Mutating a minibinder against the RimO TRAM domain

The target was the TRAM domain of ribosomal protein uS12 methylthiotransferase RimO from Nitrosomonas europaea.

Target sequence: KRLAGKKGRILKVLVDTVDENGVIARSYADAPEIDGVVYIEPDFSIKPGDWVDVRITRTGIHDLWAKKI

Starting binder sequence: SDAAKDRYISKLREKYPGSPRVQELLDRIDGLFSRLSDDQKEEVVELLMGAALRSQIEKLSQAEADARAERTLQEALRIIQ

A model of the two together, with the target as the first chain:
Amino acid sequence: KRLAGKKGRILKVLVDTVDENGVIARSYADAPEIDGVVYIEPDFSIKPGDWVDVRITRTGIHDLWAKKI
Amino acid sequence: SDAAKDRYISKLREKYPGSPRVQELLDRIDGLFSRLSDDQKEEVVELLMGAALRSQIEKLSQAEADARAERTLQEALRIIQ
């Protein structure tokens, strides 16, 4: 299954890593079949282990791009 | 921004030194970037960010990592067209 239907949606994601290149996070809502991760622009106010709300801006086959709300 | 583009391209060149295809795609993106509208630049930087962040994920085989980078960079070039 593809992630194409999620653009524009708000998801809550769990942050894995934060550095100067950006934020890597994961969605766990009904998504055991999601192979990809969530990419967010750099934001050092976010910490690993945080849950953050994001709006999906782009979908790939296995990953998502998003912006923090 | 142009600084963000340079950062991500530099990271991707470092992460995929053994893939001539990735290096070629990066050269094309870099060479065409200044001609893009602000909206196109933002989309391309977003794709470059995703590719750079994906390169940090340690669980992918090199072949899978190369293929994902190529796909994302090809999408960036489609925006440039």

All structures and outcomes described here were computed predictions, and none was confirmed by experiment.

Step 1 introduced Gly50His/Leu53Gln/Arg54Trp into helix 3 of the starting binder, and predicted affinity was much lower. Leu53 had rested against the target's Asn21, Gly22, Ile24 and Tyr39, while Arg54 had made a hydrogen bond to target Tyr39 and a salt bridge to target Asp63. The variant could not be placed reliably. Added bulk at 50, a polar group at 53 and a lost charge at 54 were all plausible causes.

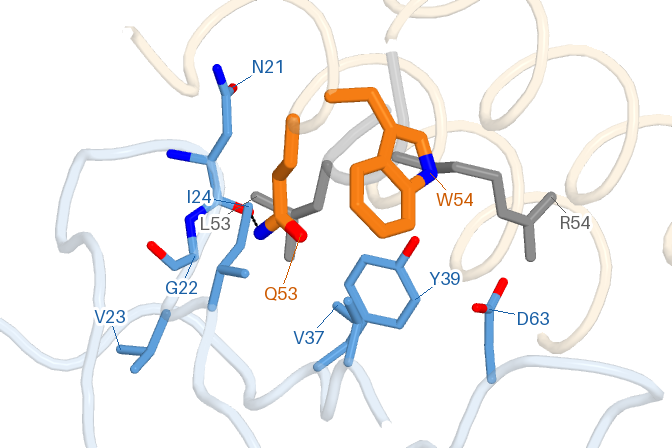
Leu53Gln and Arg54Trp, with old side chains in gray, new ones in orange, and target residues including Ile24, Tyr39 and Asp63 in blue. These views use one predicted model apiece and draw its polar contacts as dashes; the description keeps to bonds found in a majority of the models.

Step 2, Arg7Asn/Glu46Lys/Glu75Arg, gave lower predicted affinity than the start. The binder's Glu46 in helix 3 and Glu75 in helix 4 had both formed salt bridges with target Arg58, whereas Arg7 in helix 1 had only grazed the target. Reversing both acidic charges probably turned attraction into repulsion, although no dependable complex emerged to show it.

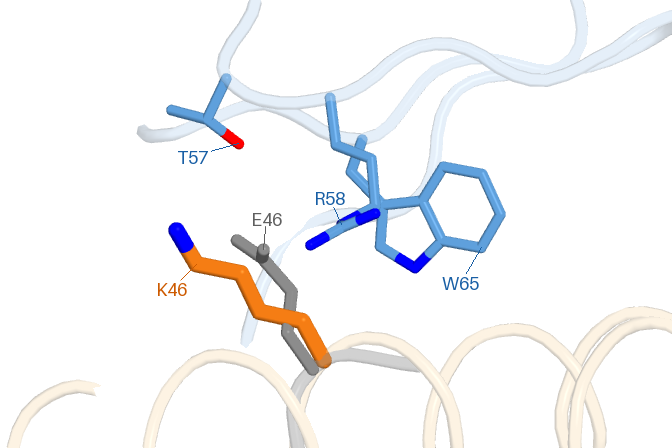
Glu46Lys beside target Thr57, Arg58 and Trp65.

In step 3, Gly50Trp alone lowered predicted affinity sharply. Gly50 had been in faint contact with the target's Tyr39 and Trp65, and with tryptophan there the binding arrangement became uncertain. Glycine lets a helix approach a surface closely, so the likely problem was a lack of room for the large ring. A position with little contact can still be sensitive to size.

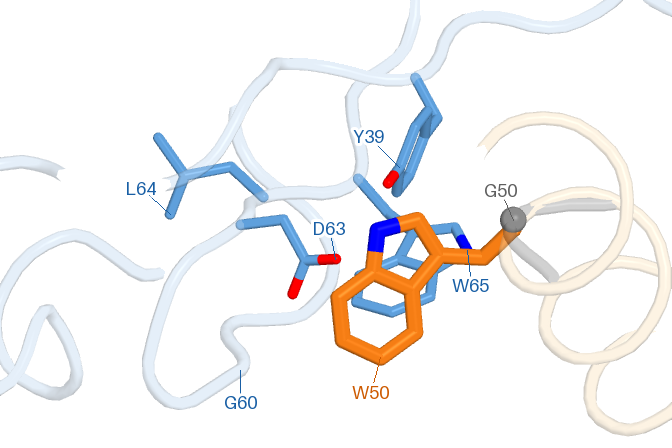
Gly50Trp laid onto the earlier pose, near target Tyr39, Asp63 and Trp65.

Step 4 combined Glu46Trp/Gly50Ala/Leu53Ala, and predicted affinity fell far below that of the start. Besides pairing with target Arg58, Glu46 had hydrogen bonded to target Thr57 and lain against target Trp65, with which it shared a backbone hydrogen bond. Tryptophan removed that charge, while the alanines added a methyl group at 50 and cut away hydrophobic surface at 53. No trustworthy pose resulted, and the effects could not be separated.

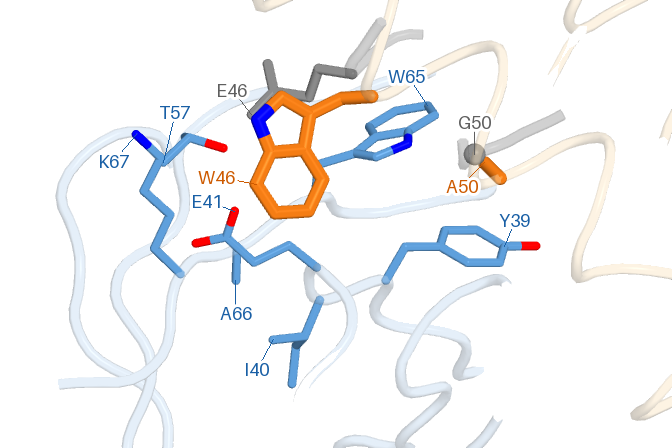
Glu46Trp and Gly50Ala with target Tyr39, Thr57, Trp65 and their neighbours.

With Leu53Phe in step 5, predicted affinity was lower. The change kept a hydrophobic side chain where leucine had covered target Asn21, Gly22, Ile24 and Tyr39, yet the binder no longer had a well-defined position. This suggested that shape mattered too, with branched leucine fitting the patch better than a larger, flat ring.

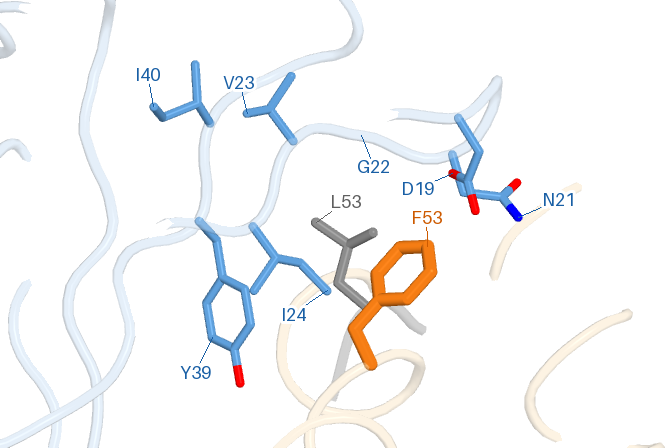
Leu53Phe at the target surface around Asn21, Gly22, Ile24 and Tyr39.

Step 6 made Glu43Trp/Gly50Tyr/Arg68Asn, for a much lower predicted affinity. Glu43 in helix 3 had formed a salt bridge with target Arg58, and Arg68 in helix 4 another with target Asp35. Both charges were removed, and the variant's placement was unclear. In light of step 3, crowding by a ring at 50 may also have contributed. The starting design remained the current lead.

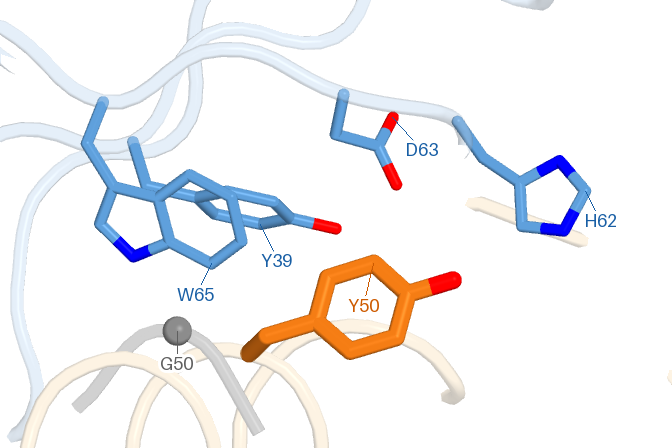
Gly50Tyr near target Tyr39, His62, Asp63 and Trp65.

Step 7 placed Ala52Tyr in helix 3, and predicted affinity was much higher. Alanine had made no persistent contact, whereas tyrosine reached target Asn21. The binder's Lys11 also settled against Asn21, and its Arg68 gained a salt bridge to target Asp63. Meanwhile, binder Glu46 lost its salt bridge to target Arg58, and binder Gln56 its hydrogen bond to Asn21. Fuller packing around Asn21 plausibly helped outweigh those losses. This variant became the current lead.

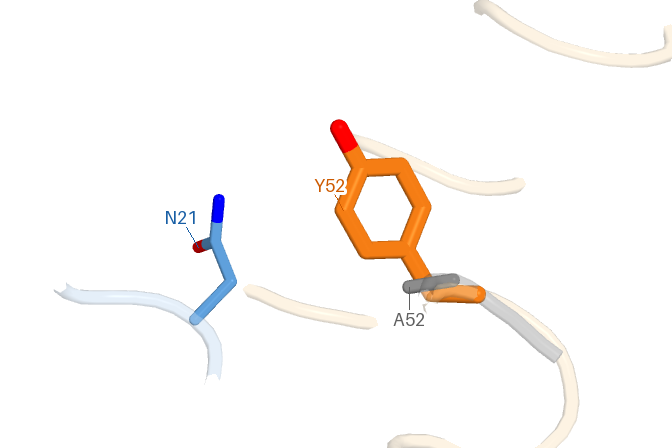
Ala52Tyr beside target Asn21.

Step 8 added Lys11Leu in helix 1, which left predicted affinity far lower than in the current lead. Lys11 had leaned on target Asn21, and the leucine variant yielded no reliable complex. A long, flexible side chain with a charged tip may have suited this polar loop, which also carries the target's Glu20, better than a branched hydrocarbon.

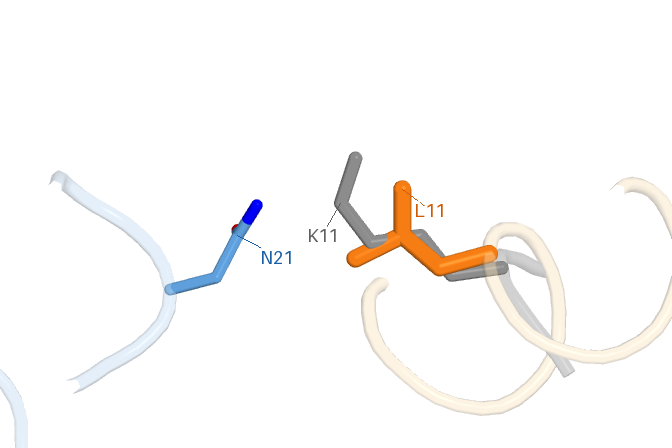
Lys11Leu beside target Asn21.

In step 9, Ile57Arg, in the loop after helix 3, lowered predicted affinity. Isoleucine had touched target Val37. Arginine kept that contact and reached target Ile24, but brought its positive charge near target Arg26. Binder Glu46 regained its salt bridge to target Arg58, while binder Arg68 lost its own to target Asp63. Repulsion from Arg26 probably cost more than the extra packing returned.

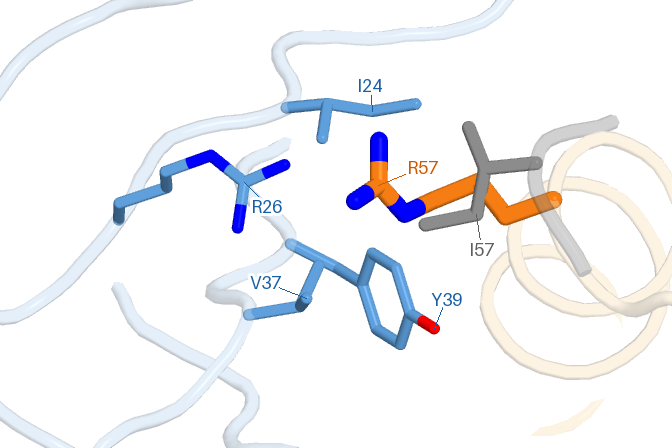
Ile57Arg with target Ile24, Arg26, Val37 and Tyr39.

Step 10 made Arg71Glu in helix 4, and predicted affinity rose. Arginine had held no stable contact, and glutamate only brushed target Arg2 and Ile61, so direct contacts did not explain the gain. A negative charge may simply have been more welcome near Arg2. The current lead now carried Ala52Tyr/Arg71Glu.

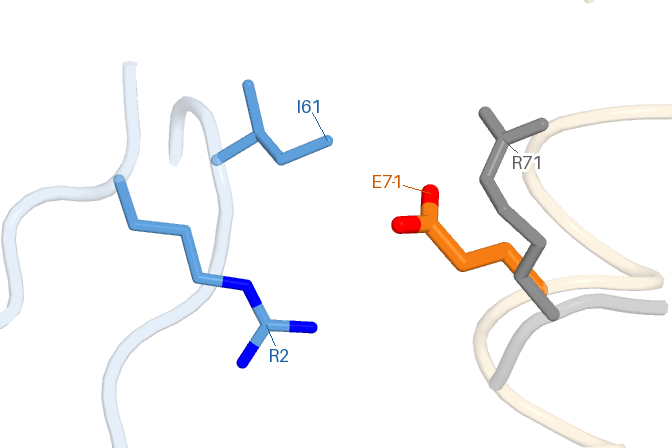
Arg71Glu with target Arg2 and Ile61.

After Leu47Tyr/Thr72Met/Ile79Gln in step 11, predicted affinity was far lower. Leu47 in helix 3 had nestled against target Arg58 and Trp65. From helix 4, Thr72 had lightly touched that same tryptophan and Ile79 that same arginine. Larger side chains at 47 and 72 may have crowded this region, but the modelled complex was too uncertain to tell, and no single mutation could be blamed.

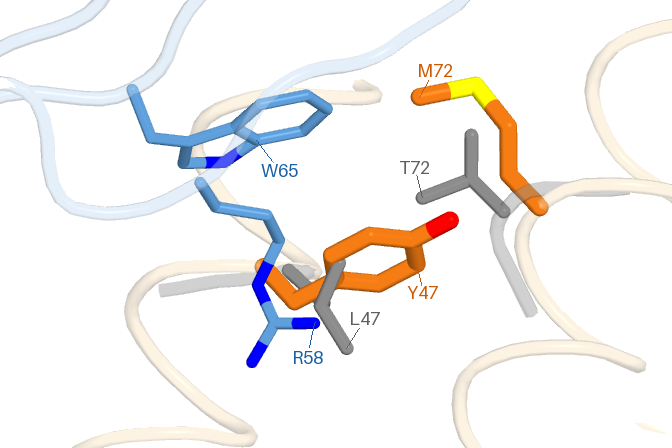
Leu47Tyr and Thr72Met laid onto the earlier pose, with target Arg58 and Trp65.

Step 12, Glu46Gln/Tyr52Val/Arg78Glu, gave higher predicted affinity. In the current lead, Glu46 had formed a salt bridge with target Lys67. Glutamine gave that up but kept the backbone hydrogen bond to target Trp65, and it both hydrogen bonded to and lay against target Glu41. A neutral amide can donate a hydrogen bond to a carboxylate that glutamate would repel.

Binder Val52 still contacted target Asn21, so that contact did not require a ring, and binder Gln56 gained hydrogen bonds to target Asp19 and Asn21. Position 78 in helix 4 had no lasting contact before or after. The gain belonged to the three mutations as a set, and all entered the current lead.

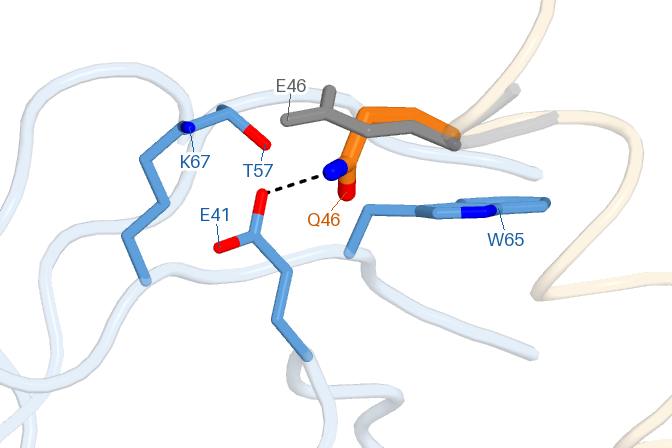
Glu46Gln among target Glu41, Thr57, Trp65 and Lys67.

Step 13 made Leu32Asn in helix 2, and predicted affinity was essentially unchanged. Neither side chain engaged the target in any sustained way, consistent with a position away from the interface. The mutation was not carried forward.

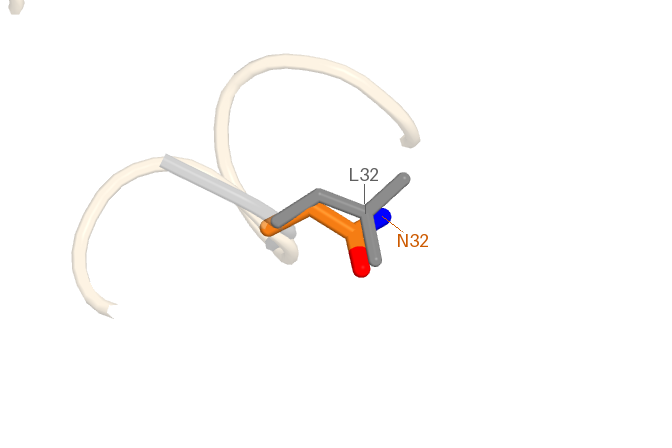
Leu32Asn, with no target residue near enough to be drawn.

In step 14, Met49Leu/Leu53Phe/Ile79His brought predicted affinity down steeply. Met49 in helix 3 had lain across target Tyr39, Ile40 and Glu41, next to the patch covered by binder Leu53, while Ile79 had only skimmed target Arg58. No convincing pose was found. Leu53Phe had already been unfavorable alone, and leucine at 49 may have lacked methionine's reach and flexibility.

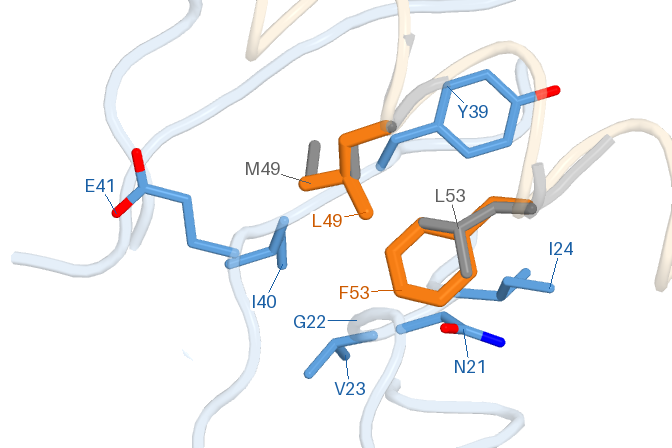
Met49Leu and Leu53Phe laid onto the earlier pose, near target Ile24, Tyr39, Ile40 and Glu41.

Step 15 introduced Lys11Trp/Leu47Asp/Leu53Ala, with predicted affinity coming out much lower. By then Lys11 had a salt bridge to target Glu20 as well as its contact with target Asn21, and tryptophan could not supply that charge. Aspartate at 47 might in principle have paired with target Arg58, but it removed the nonpolar surface that had rested there. Alanine at 53 was probably too short to cover target Ile24 and Tyr39. Without a reliable structure, these remained inferences.

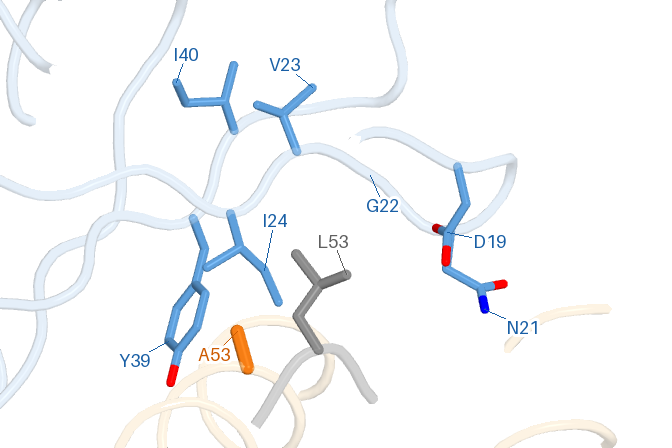
Leu53Ala laid onto the earlier pose, near target Asn21, Gly22, Ile24 and Tyr39.

Step 16 combined Met49Asp/Arg54Met/Ile79Asp and greatly lowered predicted affinity. Aspartate replaced methionine's packing surface with a negative charge near target Glu41, and methionine at 54 could not keep the salt bridge to target Asp63. Either seemed a likelier cause than altering the marginal contact between binder position 79 and target Arg58, though the variant's binding mode was unresolved.

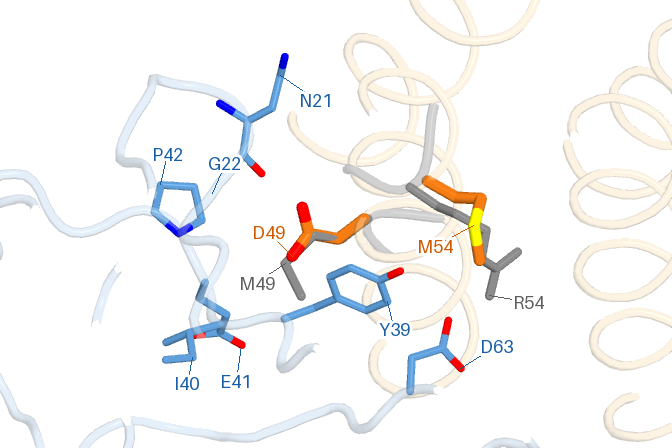
Met49Asp and Arg54Met laid onto the earlier pose, near target Tyr39, Ile40, Glu41 and Asp63.

Step 17 made Tyr8Trp in helix 1, and predicted affinity dropped a long way. Tyrosine had sat against target Asn21 and hydrogen bonded to its backbone. Tryptophan still touched Asn21 and also reached target Pro42, but the hydrogen bond was gone. Extra ring surface apparently did not make up for a well-placed hydroxyl.

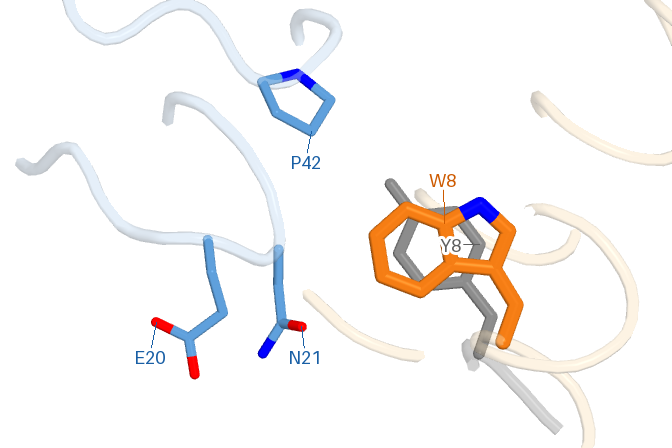
Tyr8Trp with target Glu20, Asn21 and Pro42.

The best design overall was the one from step 12, which differed from the start by Glu46Gln/Ala52Val/Arg71Glu/Arg78Glu. Its predicted affinity was much higher than that of the starting binder, and its interface was modelled with confidence.

Final binder sequence: SDAAKDRYISKLREKYPGSPRVQELLDRIDGLFSRLSDDQKEEVVQLLMGAVLRSQIEKLSQAEADARAEETLQEALEIIQ

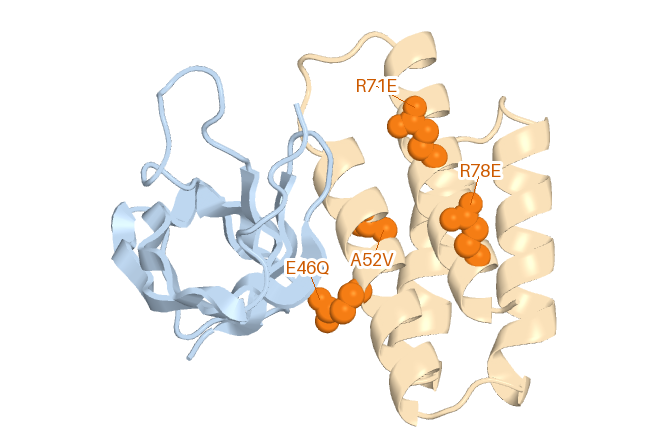
The final complex, with the target in pale blue, the binder in pale orange and the side chains that differ from the start as orange spheres.

Taken together, the predictions favored a closely fitting helix 3. Binder Met49 and Leu53 supplied hydrophobic packing around target Ile24, Tyr39 and Ile40, with glycine retained at 50. They also favored surrounding target Asn21 with the binder's Tyr8 and Gln56 for hydrogen bonds, its Lys11, which also paired with target Glu20, and a side chain at 52 large enough to make contact, either tyrosine or valine.

Around this core, the preferred design largely complemented the target's charges. Binder Glu43 and Glu75 paired with target Arg58, against which binder Leu47 rested. Binder Arg54 and Arg68 paired with target Asp63, and binder Glu42 with target Lys67. Glutamate was preferred to arginine at 71, and glutamine at 46 offered a hydrogen bond to target Glu41, although it was tested only alongside other mutations.

Single mutations argued against tryptophan at binder positions 8 or 50, leucine at 11, phenylalanine at 53, and arginine at 57 near target Arg26. Less directly, the combined mutations suggested avoiding positive charges facing target Arg58, the loss of the charge at 54, and short or polar replacements for the binder's Leu47, Met49 and Leu53.